Biochemist: What is the target, and where on it are we looking?

Structural biologist: It is a transcriptional regulator of the ArsR family from bacteria, a family of DNA-binding proteins that often respond to metal ions. The surface in question is mostly helical: Pro29, Ala30 and Arg31, then Ala51 and Leu52, then Pro57, Ser58, His61, His62 and Leu65, with His28 and Pro55 in loops. So it offers one firm positive charge, several histidines, and greasy patches of proline, alanine and leucine.

Biochemist: Here are the two sequences. The binder is a nanobody, and both chains are numbered sequentially.

Target: MTEQSSSYLLADLERLQRAADILKTVAHPARLAIINFLEAGEQAVAQICKALGAPQPSISHHLGLMKAKGILSSRRNGSQVFYAVANKNVIEVIHCVRMHGQDSESCTAGSAPE

Starting binder: QVQLVESGGGSVQPGGSLRLSCVVSGYTSSVYEIGWFRQVPGKGLEWVSGIDLIEDATYYADSVKGRFTISQDNAKNTVYLQMNSLKPEDTAMYYCAAILIYSLPPLQYDYWGKGTQVTVSS

Backbone model:
Amino acid sequence: MTEQSSSYLLADLERLQRAADILKTVAHPARLAIINFLEAGEQAVAQICKALGAPQPSISHHLGLMKAKGILSSRRNGSQVFYAVANKNVIEVIHCVRMHGQDSESCTAGSAPE
Amino acid sequence: QVQLVESGGGSVQPGGSLRLSCVVSGYTSSVYEIGWFRQVPGKGLEWVSGIDLIEDATYYADSVKGRFTISQDNAKNTVYLQMNSLKPEDTAMYYCAAILIYSLPPLQYDYWGKGTQVTVSS
Repeated sequence: MTEQSSSYLLADLERLQRAADILKTVAHPARLAIINFLEAGEQAVAQICKALGAPQPSISHHLGLMKAKGILSSRRNGSQVFYAVANKNVIEVIHCVRMHGQDSESCTAGSAPE
Repeated sequence: QVQLVESGGGSVQPGGSLRLSCVVSGYTSSVYEIGWFRQVPGKGLEWVSGIDLIEDATYYADSVKGRFTISQDNAKNTVYLQMNSLKPEDTAMYYCAAILIYSLPPLQYDYWGKGTQVTVSS
């Protein structure tokens, strides 16, 4: 196995590890609810808390964790902090979950026809 | 059907301590967060503290930080609220409430206890 082949193998393992970490992170009811709310666009923290009916310390914890993992991004505008989905693949995961019990074709992008 | 039962309330003098308990029964594996709320007569509910039972993360309102500690004992399906350095302003009916994994809309406290009275007076 050449030096270059070993490098590609390690990169594939690293991508799998990152994907697993992202999936583990989004596998939480509060974080799925936040991502679902943010699907339509960025929102201020206060708006997220109001829409979900949850205390700000709990929401801020989840927002910070998802930002640290690269799932969300944030920006400051004055005294407000806005969050948006940075990793759009997690939106597709939610769409597949939401379509459970319906035609499964909507959840399988690029799959072979049956 | 999750059931929540609070206990441990009572009367104490300012500076005193109490420990509230919230015993969870029924579909306990479906509960992912327990919160403590309090209500002074004639005022709305105030969120006090919460614990994420999946990740063991704890949260506090600013008014109680450093004085109250929330914790869990999974073996007993019990969440505790240790209340130290109590003030007359902490006098209220204290309720525990649960968020379930399958709550709709999500993050709603769908199950509530009946409350336990905490009175702080000299």

Structural biologist: Every pose and every gain or loss we discuss is computed, judged from how a structure prediction model scored the interface; nothing here is measured. The starting binder has no confidently predicted placement, so its contacts are unknown.

Biochemist: Were the binder to carry L104F and L107P, both in CDR3, how would it fare against the target relative to the starting design?

Structural biologist: Likely on par with it, so the starting design remains the running best. Both swaps trade one greasy side chain for another, though proline also stiffens the loop. With no trustworthy pose before or after, contacts can't explain the result.

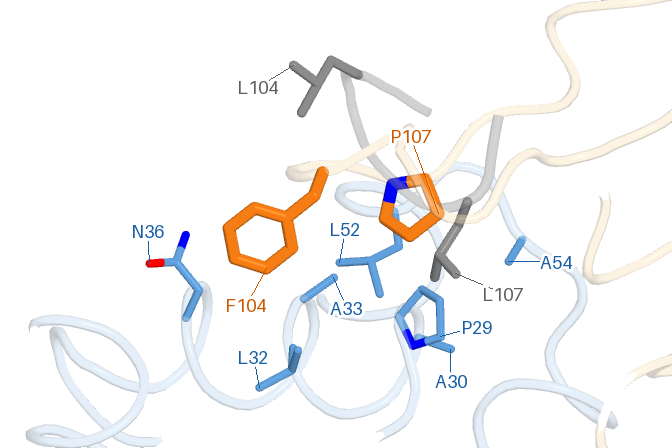
L104F and L107P, old side chains gray and new ones orange, with the target's Pro29, Ala30, Leu32, Ala33, Asn36, Leu52 and Ala54 in blue. Each close-up shows one of several predicted models, with close polar atoms joined by dashes; some don't hold up in repeat predictions, and the text doesn't count them.

Biochemist: Does pairing D52G with Y59N, both in CDR2, cost us anything in binding to the target?

Structural biologist: Yes, a predicted loss, and the pair is dropped. One substitution removes a negative charge and the other an aromatic ring; either might matter, but the placement is still undefined.

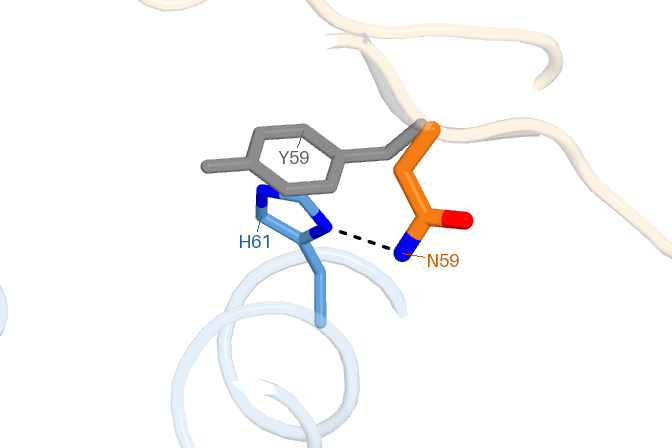
Y59N, with the old binder laid onto the new pose and the target's His61 drawn.

Biochemist: Could you let me know whether Y59D in CDR2 with Y109F in CDR3 is likely to hurt the interaction?

Structural biologist: Yes, it likely hurts it, and the starting design stands. Y109F only removes a hydroxyl, while Y59D swaps a ring for a charge, the more drastic change. That makes Y59D the likelier culprit, but no contacts confirm it.

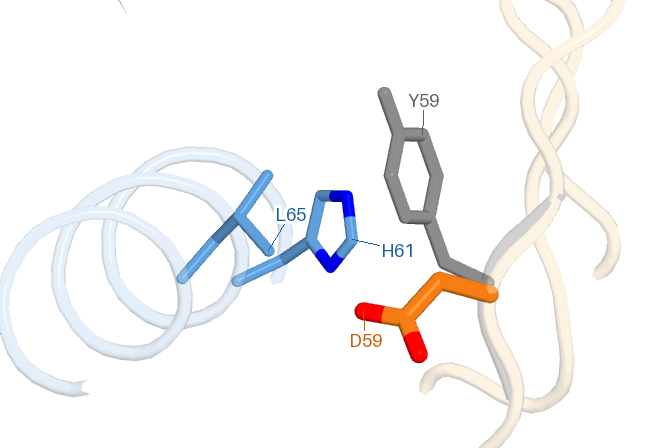
Y59D, with the old binder laid onto the new pose and the target's His61 and Leu65 drawn.

Biochemist: In a hypothetical where the running best acquires Y32N and E33N, side by side in CDR1, which direction would binding move?

Structural biologist: Downward, most likely, so neither is kept. The pair gives up a ring and a negative charge for two small polar amides. Which loss counts can't be told without a reliable pose.

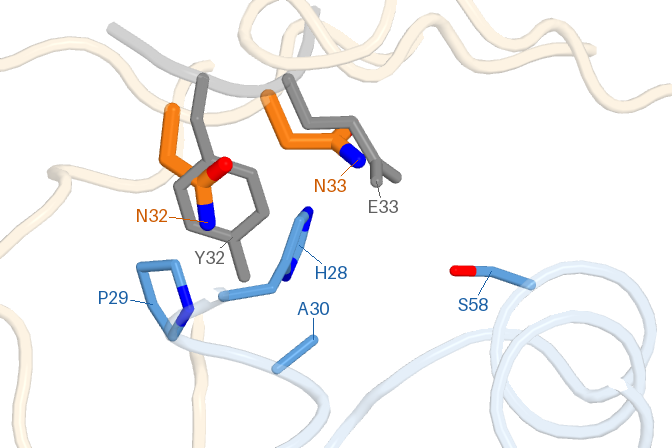
Y32N and E33N, with the target's His28, Pro29, Ala30 and Ser58.

Biochemist: And Y32F in CDR1 with Y109I in CDR3: how would that compare with the running best?

Structural biologist: Likely worse than the reference, which stays. Phe32 keeps the ring and loses the hydroxyl; Ile109 loses the ring altogether. Again the interface is unresolved, so the drop can't be assigned to either.

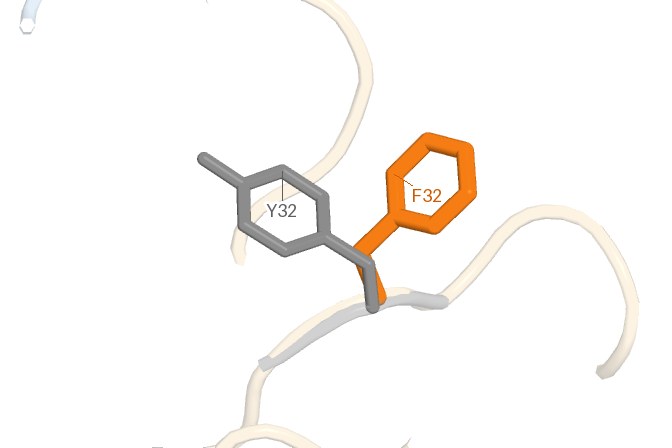
Y32F, with the old binder laid onto the new pose and no target residue close enough to be drawn.

Biochemist: Does D52N in CDR2 plus L107R in CDR3 cost us anything?

Structural biologist: Yes, binding is predicted to be lost, and the running best is unchanged. Together they shift the binder toward positive charge, which may suit a surface with Arg31 poorly. That is only an inference from charge.

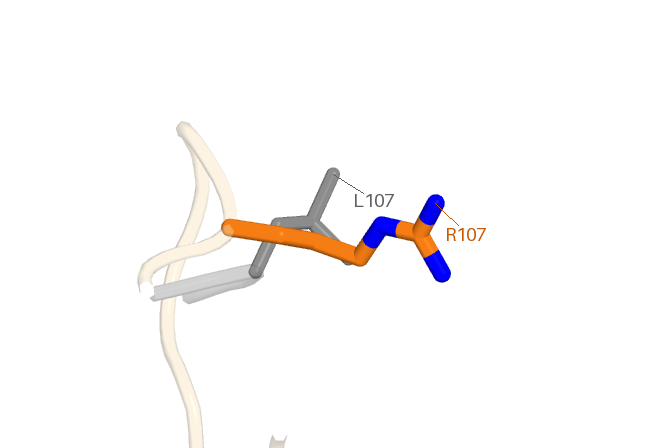
L107R, with the old binder laid onto the new pose and no target residue close enough to be drawn.

Biochemist: Is Y59R in CDR2, combined with L107T in CDR3, likely to hurt the interaction?

Structural biologist: Yes, it probably does, so we stay with the starting design. Y59R puts a positive charge where a ring was, and L107T makes a greasy position polar. The model gives no dependable contacts to choose between them.

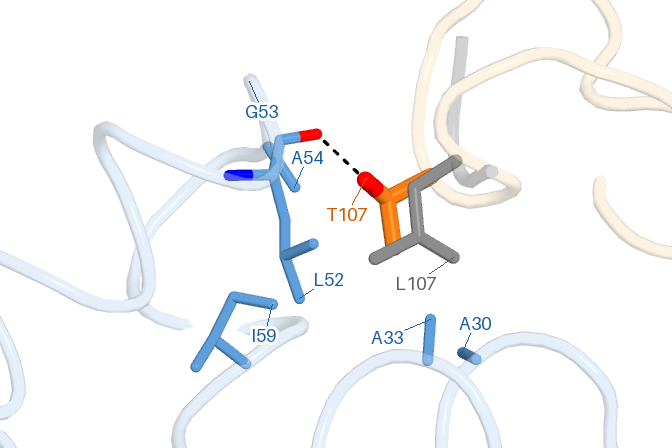
L107T, with the target's Ala30, Ala33, Leu52, Gly53, Ala54 and Ile59.

Biochemist: Suppose the running best acquires E55D in CDR2 and L107P in CDR3. Which way does binding move?

Structural biologist: Upward, most likely, and by a large margin, so this variant becomes the running best. A confident pose now appears. Asp55 forms a salt bridge with the target's Arg31, hydrogen-bonds to His61 and rests against it, while Pro107 sits on Ala33. An acid facing an arginine is favorable chemistry. L107P was no help alongside L104F, which hints at E55D, but neither substitution is tested alone.

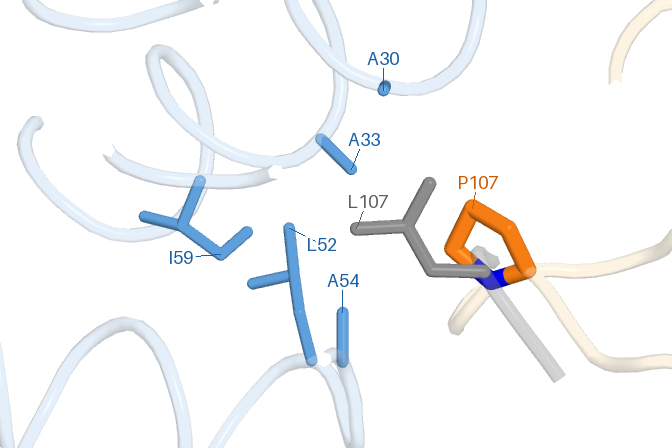
L107P, with the target's Ala30, Ala33, Leu52, Ala54 and Ile59.

Biochemist: From that new reference, how would Y32R in CDR1 with P107S in CDR3 fare?

Structural biologist: Likely far worse than the reference, and it is set aside. Tyr32 had been lying against the target's His28 and Pro29, and Pro107 against Ala33; the confident pose vanishes. Arginine brings a charge to a spot where a ring met a histidine and a proline, a plausible part of the damage.

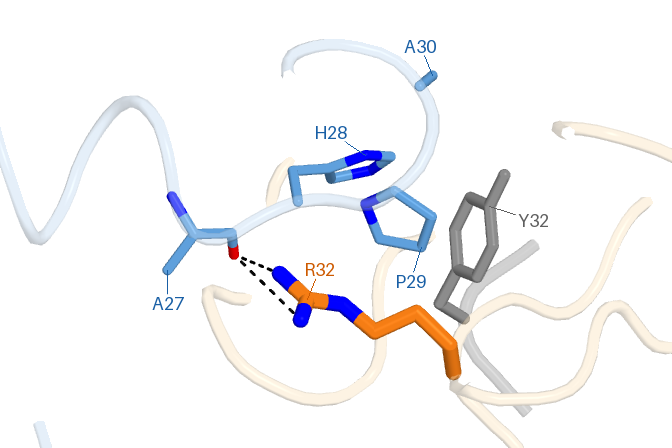
Y32R, with the target's Ala27, His28, Pro29 and Ala30.

Biochemist: Does D55E with Y59D, both in CDR2, cost us anything?

Structural biologist: Yes, a large predicted loss, so Asp55 and Tyr59 both stay. Asp55 held Arg31 and His61, while Tyr59 covered Pro57, Ser58 and His61. Glutamate keeps the charge but is longer; Asp59 loses the ring that covered those residues. No confident pose survives to separate the two.

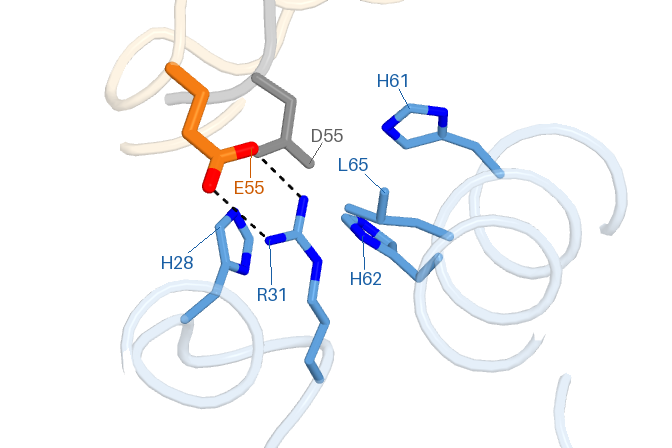
D55E, with the target's His28, Arg31, His61, His62 and Leu65.

Biochemist: What about Y32R again, now with I101W in CDR3: likely to hurt?

Structural biologist: Yes, severely by the prediction, and the reference holds. Tyr32 again gives up His28 and Pro29, while Ile101 had only grazed Pro29. Y32R is common to two collapses, which makes it suspect, though a bulky tryptophan could also disturb the fit.

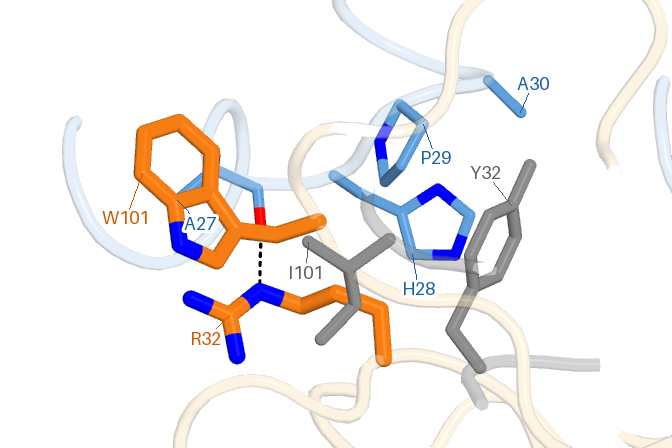
Y32R and I101W, with the target's Ala27, His28, Pro29 and Ala30.

Biochemist: If the running best acquires D55E in CDR2 and S103G in CDR3, which direction?

Structural biologist: Downward, most likely, though the pose survives; Asp55 is retained. Glu55 keeps the salt bridge to Arg31 and now leans on His28, but its contacts with His61 are gone. Nearby, Ile54 gains Pro29 and Ala57 loses His61. Residue 103 has no steady contact either way, so the extra length at 55 is the likelier reason.

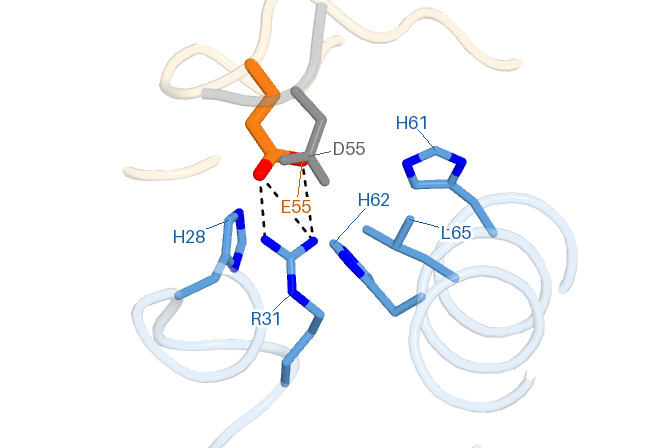
D55E, with the target's His28, Arg31, His61, His62 and Leu65.

Biochemist: Next, D55Y and Y59L, both in CDR2. Better or worse than the reference?

Structural biologist: Likely far worse, so the running best stands. A neutral tyrosine cannot replace aspartate's salt bridge to Arg31, and Leu59 is greasy but not aromatic. The confident placement disappears, leaving the shares of blame open.

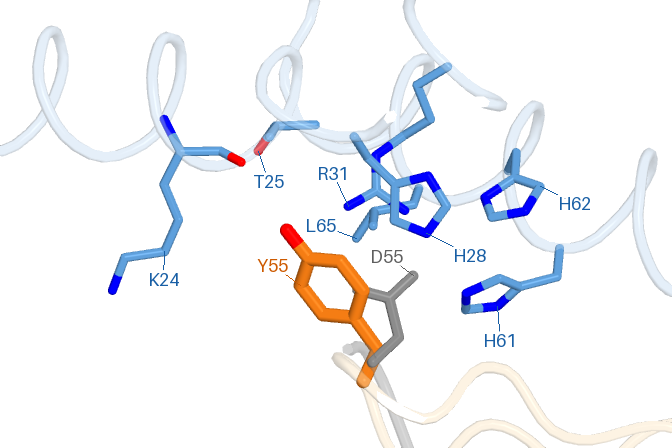
D55Y, with the variant laid onto the earlier design's pose and the target's Lys24, Thr25, His28, Arg31, His61, His62 and Leu65 drawn.

Biochemist: Does Y32F in CDR1 with D55M in CDR2 cost us anything?

Structural biologist: Yes, much of the binding is predicted to go, and neither is adopted. Phe32 is a mild change to the residue on His28 and Pro29. Met55 is uncharged, so the link to Arg31 cannot form, probably the heavier blow.

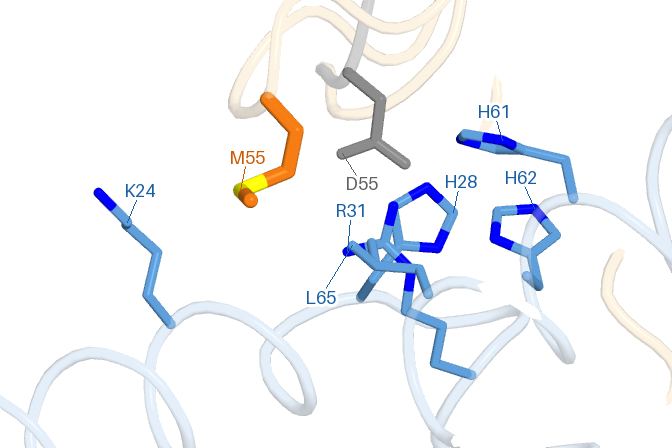
D55M, with the target's Lys24, His28, Arg31, His61, His62 and Leu65.

Biochemist: And D52S with Y59V in CDR2: is that likely to hurt?

Structural biologist: Yes, badly, according to the model, so the reference is unchanged. Asp52 had hydrogen-bonded to the target's His28 and rested on it, and Tyr59 had covered Pro57, Ser58 and His61. Serine is smaller and uncharged, and valine has no ring. Both losses are plausible causes.

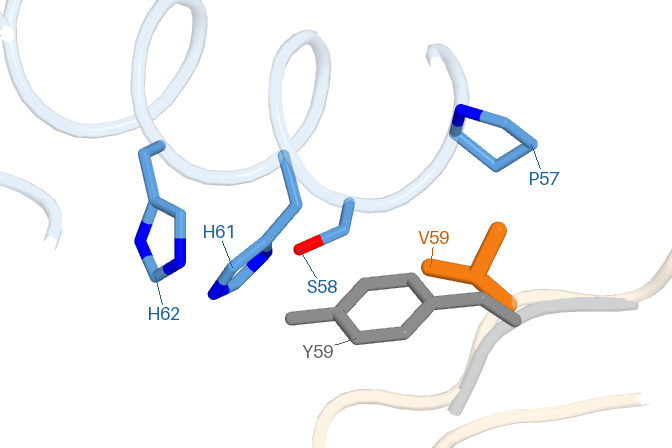
Y59V, with the variant laid onto the earlier design's pose and the target's Pro57, Ser58, His61 and His62 drawn.

Biochemist: Picture Y59V again, this time with Y32L in CDR1. Where does binding go?

Structural biologist: Sharply downward, most likely, and the pair is rejected. Two rings become smaller aliphatic side chains, one over His28 and Pro29, the other over Pro57, Ser58 and His61. The confident pose is lost, perhaps because too little aromatic surface remains.

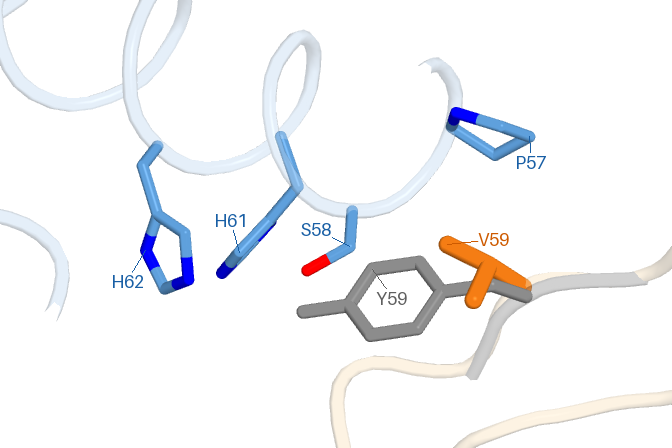
Y59V, with the variant laid onto the earlier design's pose and the target's Pro57, Ser58, His61 and His62 drawn.

Biochemist: How would Y59F in CDR2 with L104F in CDR3 fare against the running best?

Structural biologist: Likely better, so this variant takes over as the running best. Phe59 keeps the ring and touches the same Pro57, Ser58 and His61 as tyrosine did. Residue 104 has no steady target contact before or after. The contacts therefore show why nothing is lost, but not where the gain comes from.

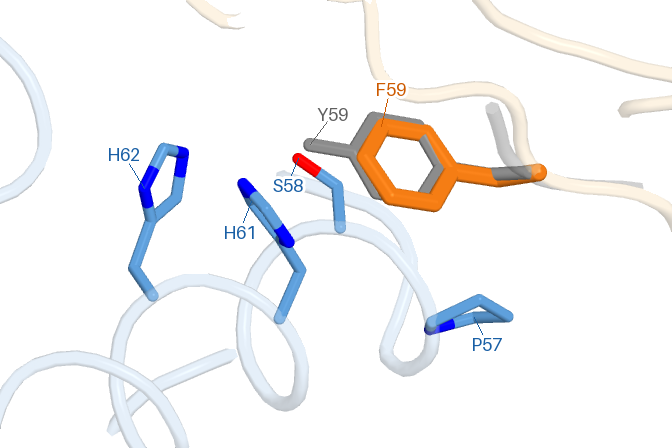
Y59F, with the target's Pro57, Ser58, His61 and His62.

Biochemist: Does Y109S with D110T, neighbors in CDR3, cost us anything?

Structural biologist: No, it is predicted to gain binding, and both are carried forward. Tyr109 had only brushed the target's Pro55, and Asp110 touched nothing steadily; the new residues make no steady contact either. The pose shifts, and Asp55 stops resting on His61 while keeping its hydrogen bond there and its salt bridge to Arg31. The contacts don't account for the improvement.

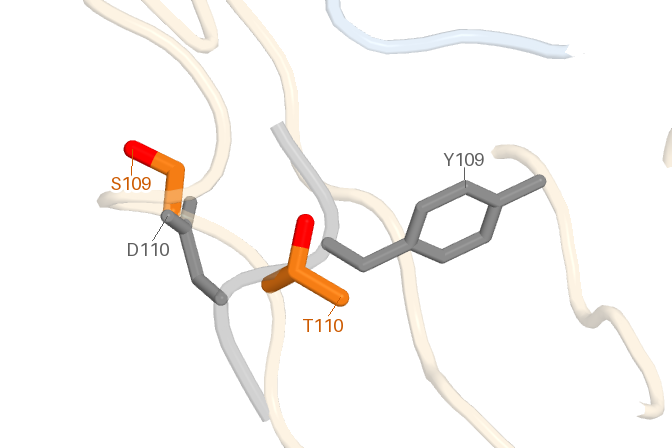
Y109S and D110T, with the old binder laid onto the new pose and no target residue close enough to be drawn.

Biochemist: Is D55E in CDR2 with P107L in CDR3 likely to hurt this latest reference?

Structural biologist: Yes, it likely does, so the reference survives. Glu55 still pairs with Arg31 and leans on His28, but the hydrogen bond to His61 is lost, as is Asp52's to His62. Residue 107 has no steady contact in either version, so D55E again looks the likelier cause, without being isolated.

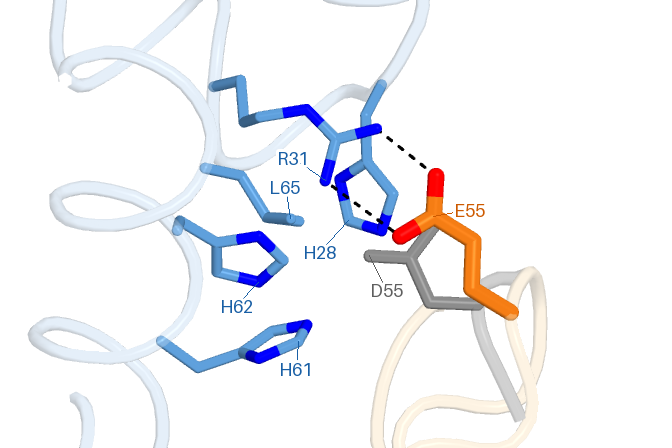
D55E, with the target's His28, Arg31, His61, His62 and Leu65.

Biochemist: Which design finishes on top?

Structural biologist: The one that gained Y109S and D110T, which also carries E55D, L107P, Y59F and L104F. It is predicted to be far better than the start, with a moderately confident interface.

Final binder: QVQLVESGGGSVQPGGSLRLSCVVSGYTSSVYEIGWFRQVPGKGLEWVSGIDLIDDATFYADSVKGRFTISQDNAKNTVYLQMNSLKPEDTAMYYCAAILIYSFPPPQSTYWGKGTQVTVSS

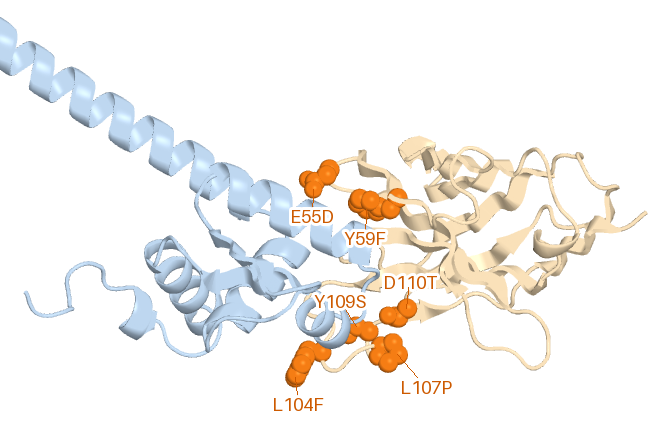
The whole final complex, target pale blue and binder pale orange, with side chains that differ from the start as orange spheres.

Biochemist: So what does this target want from a binder?

Structural biologist: The predictions favor an acid of the right length at 55: aspartate reaches both Arg31 and His61. Glutamate keeps the charge but trails in every pairing tried, and neutral Tyr or Met fares far worse.

At 59 they favor an aromatic ring over Pro57, Ser58 and His61. Phenylalanine serves, while Asn, Asp, Arg, Leu and Val all appear in losing pairs. Tyr32, against His28 and Ala30, is best left alone: every variant that changes it falls, even with phenylalanine, though always with a partner change. Asp52 is also worth keeping, since it hydrogen-bonds to His28 and His62.

Around these, Glu33 hydrogen-bonds to Ser58, Trp47 covers Pro55 and Pro57, Ile54 and Ile101 meet Pro29, Ala57 touches His61, and Pro106 sits on Leu52. Greasy side chains suit those proline and leucine patches.

Avoid placing positive charge at 32 or 59, or losing the negative charge at 55. CDR3 positions 104, 107, 109 and 110 make no steady contact in the final pose, so their benefit remains unexplained, and whether any of this binds is still unknown.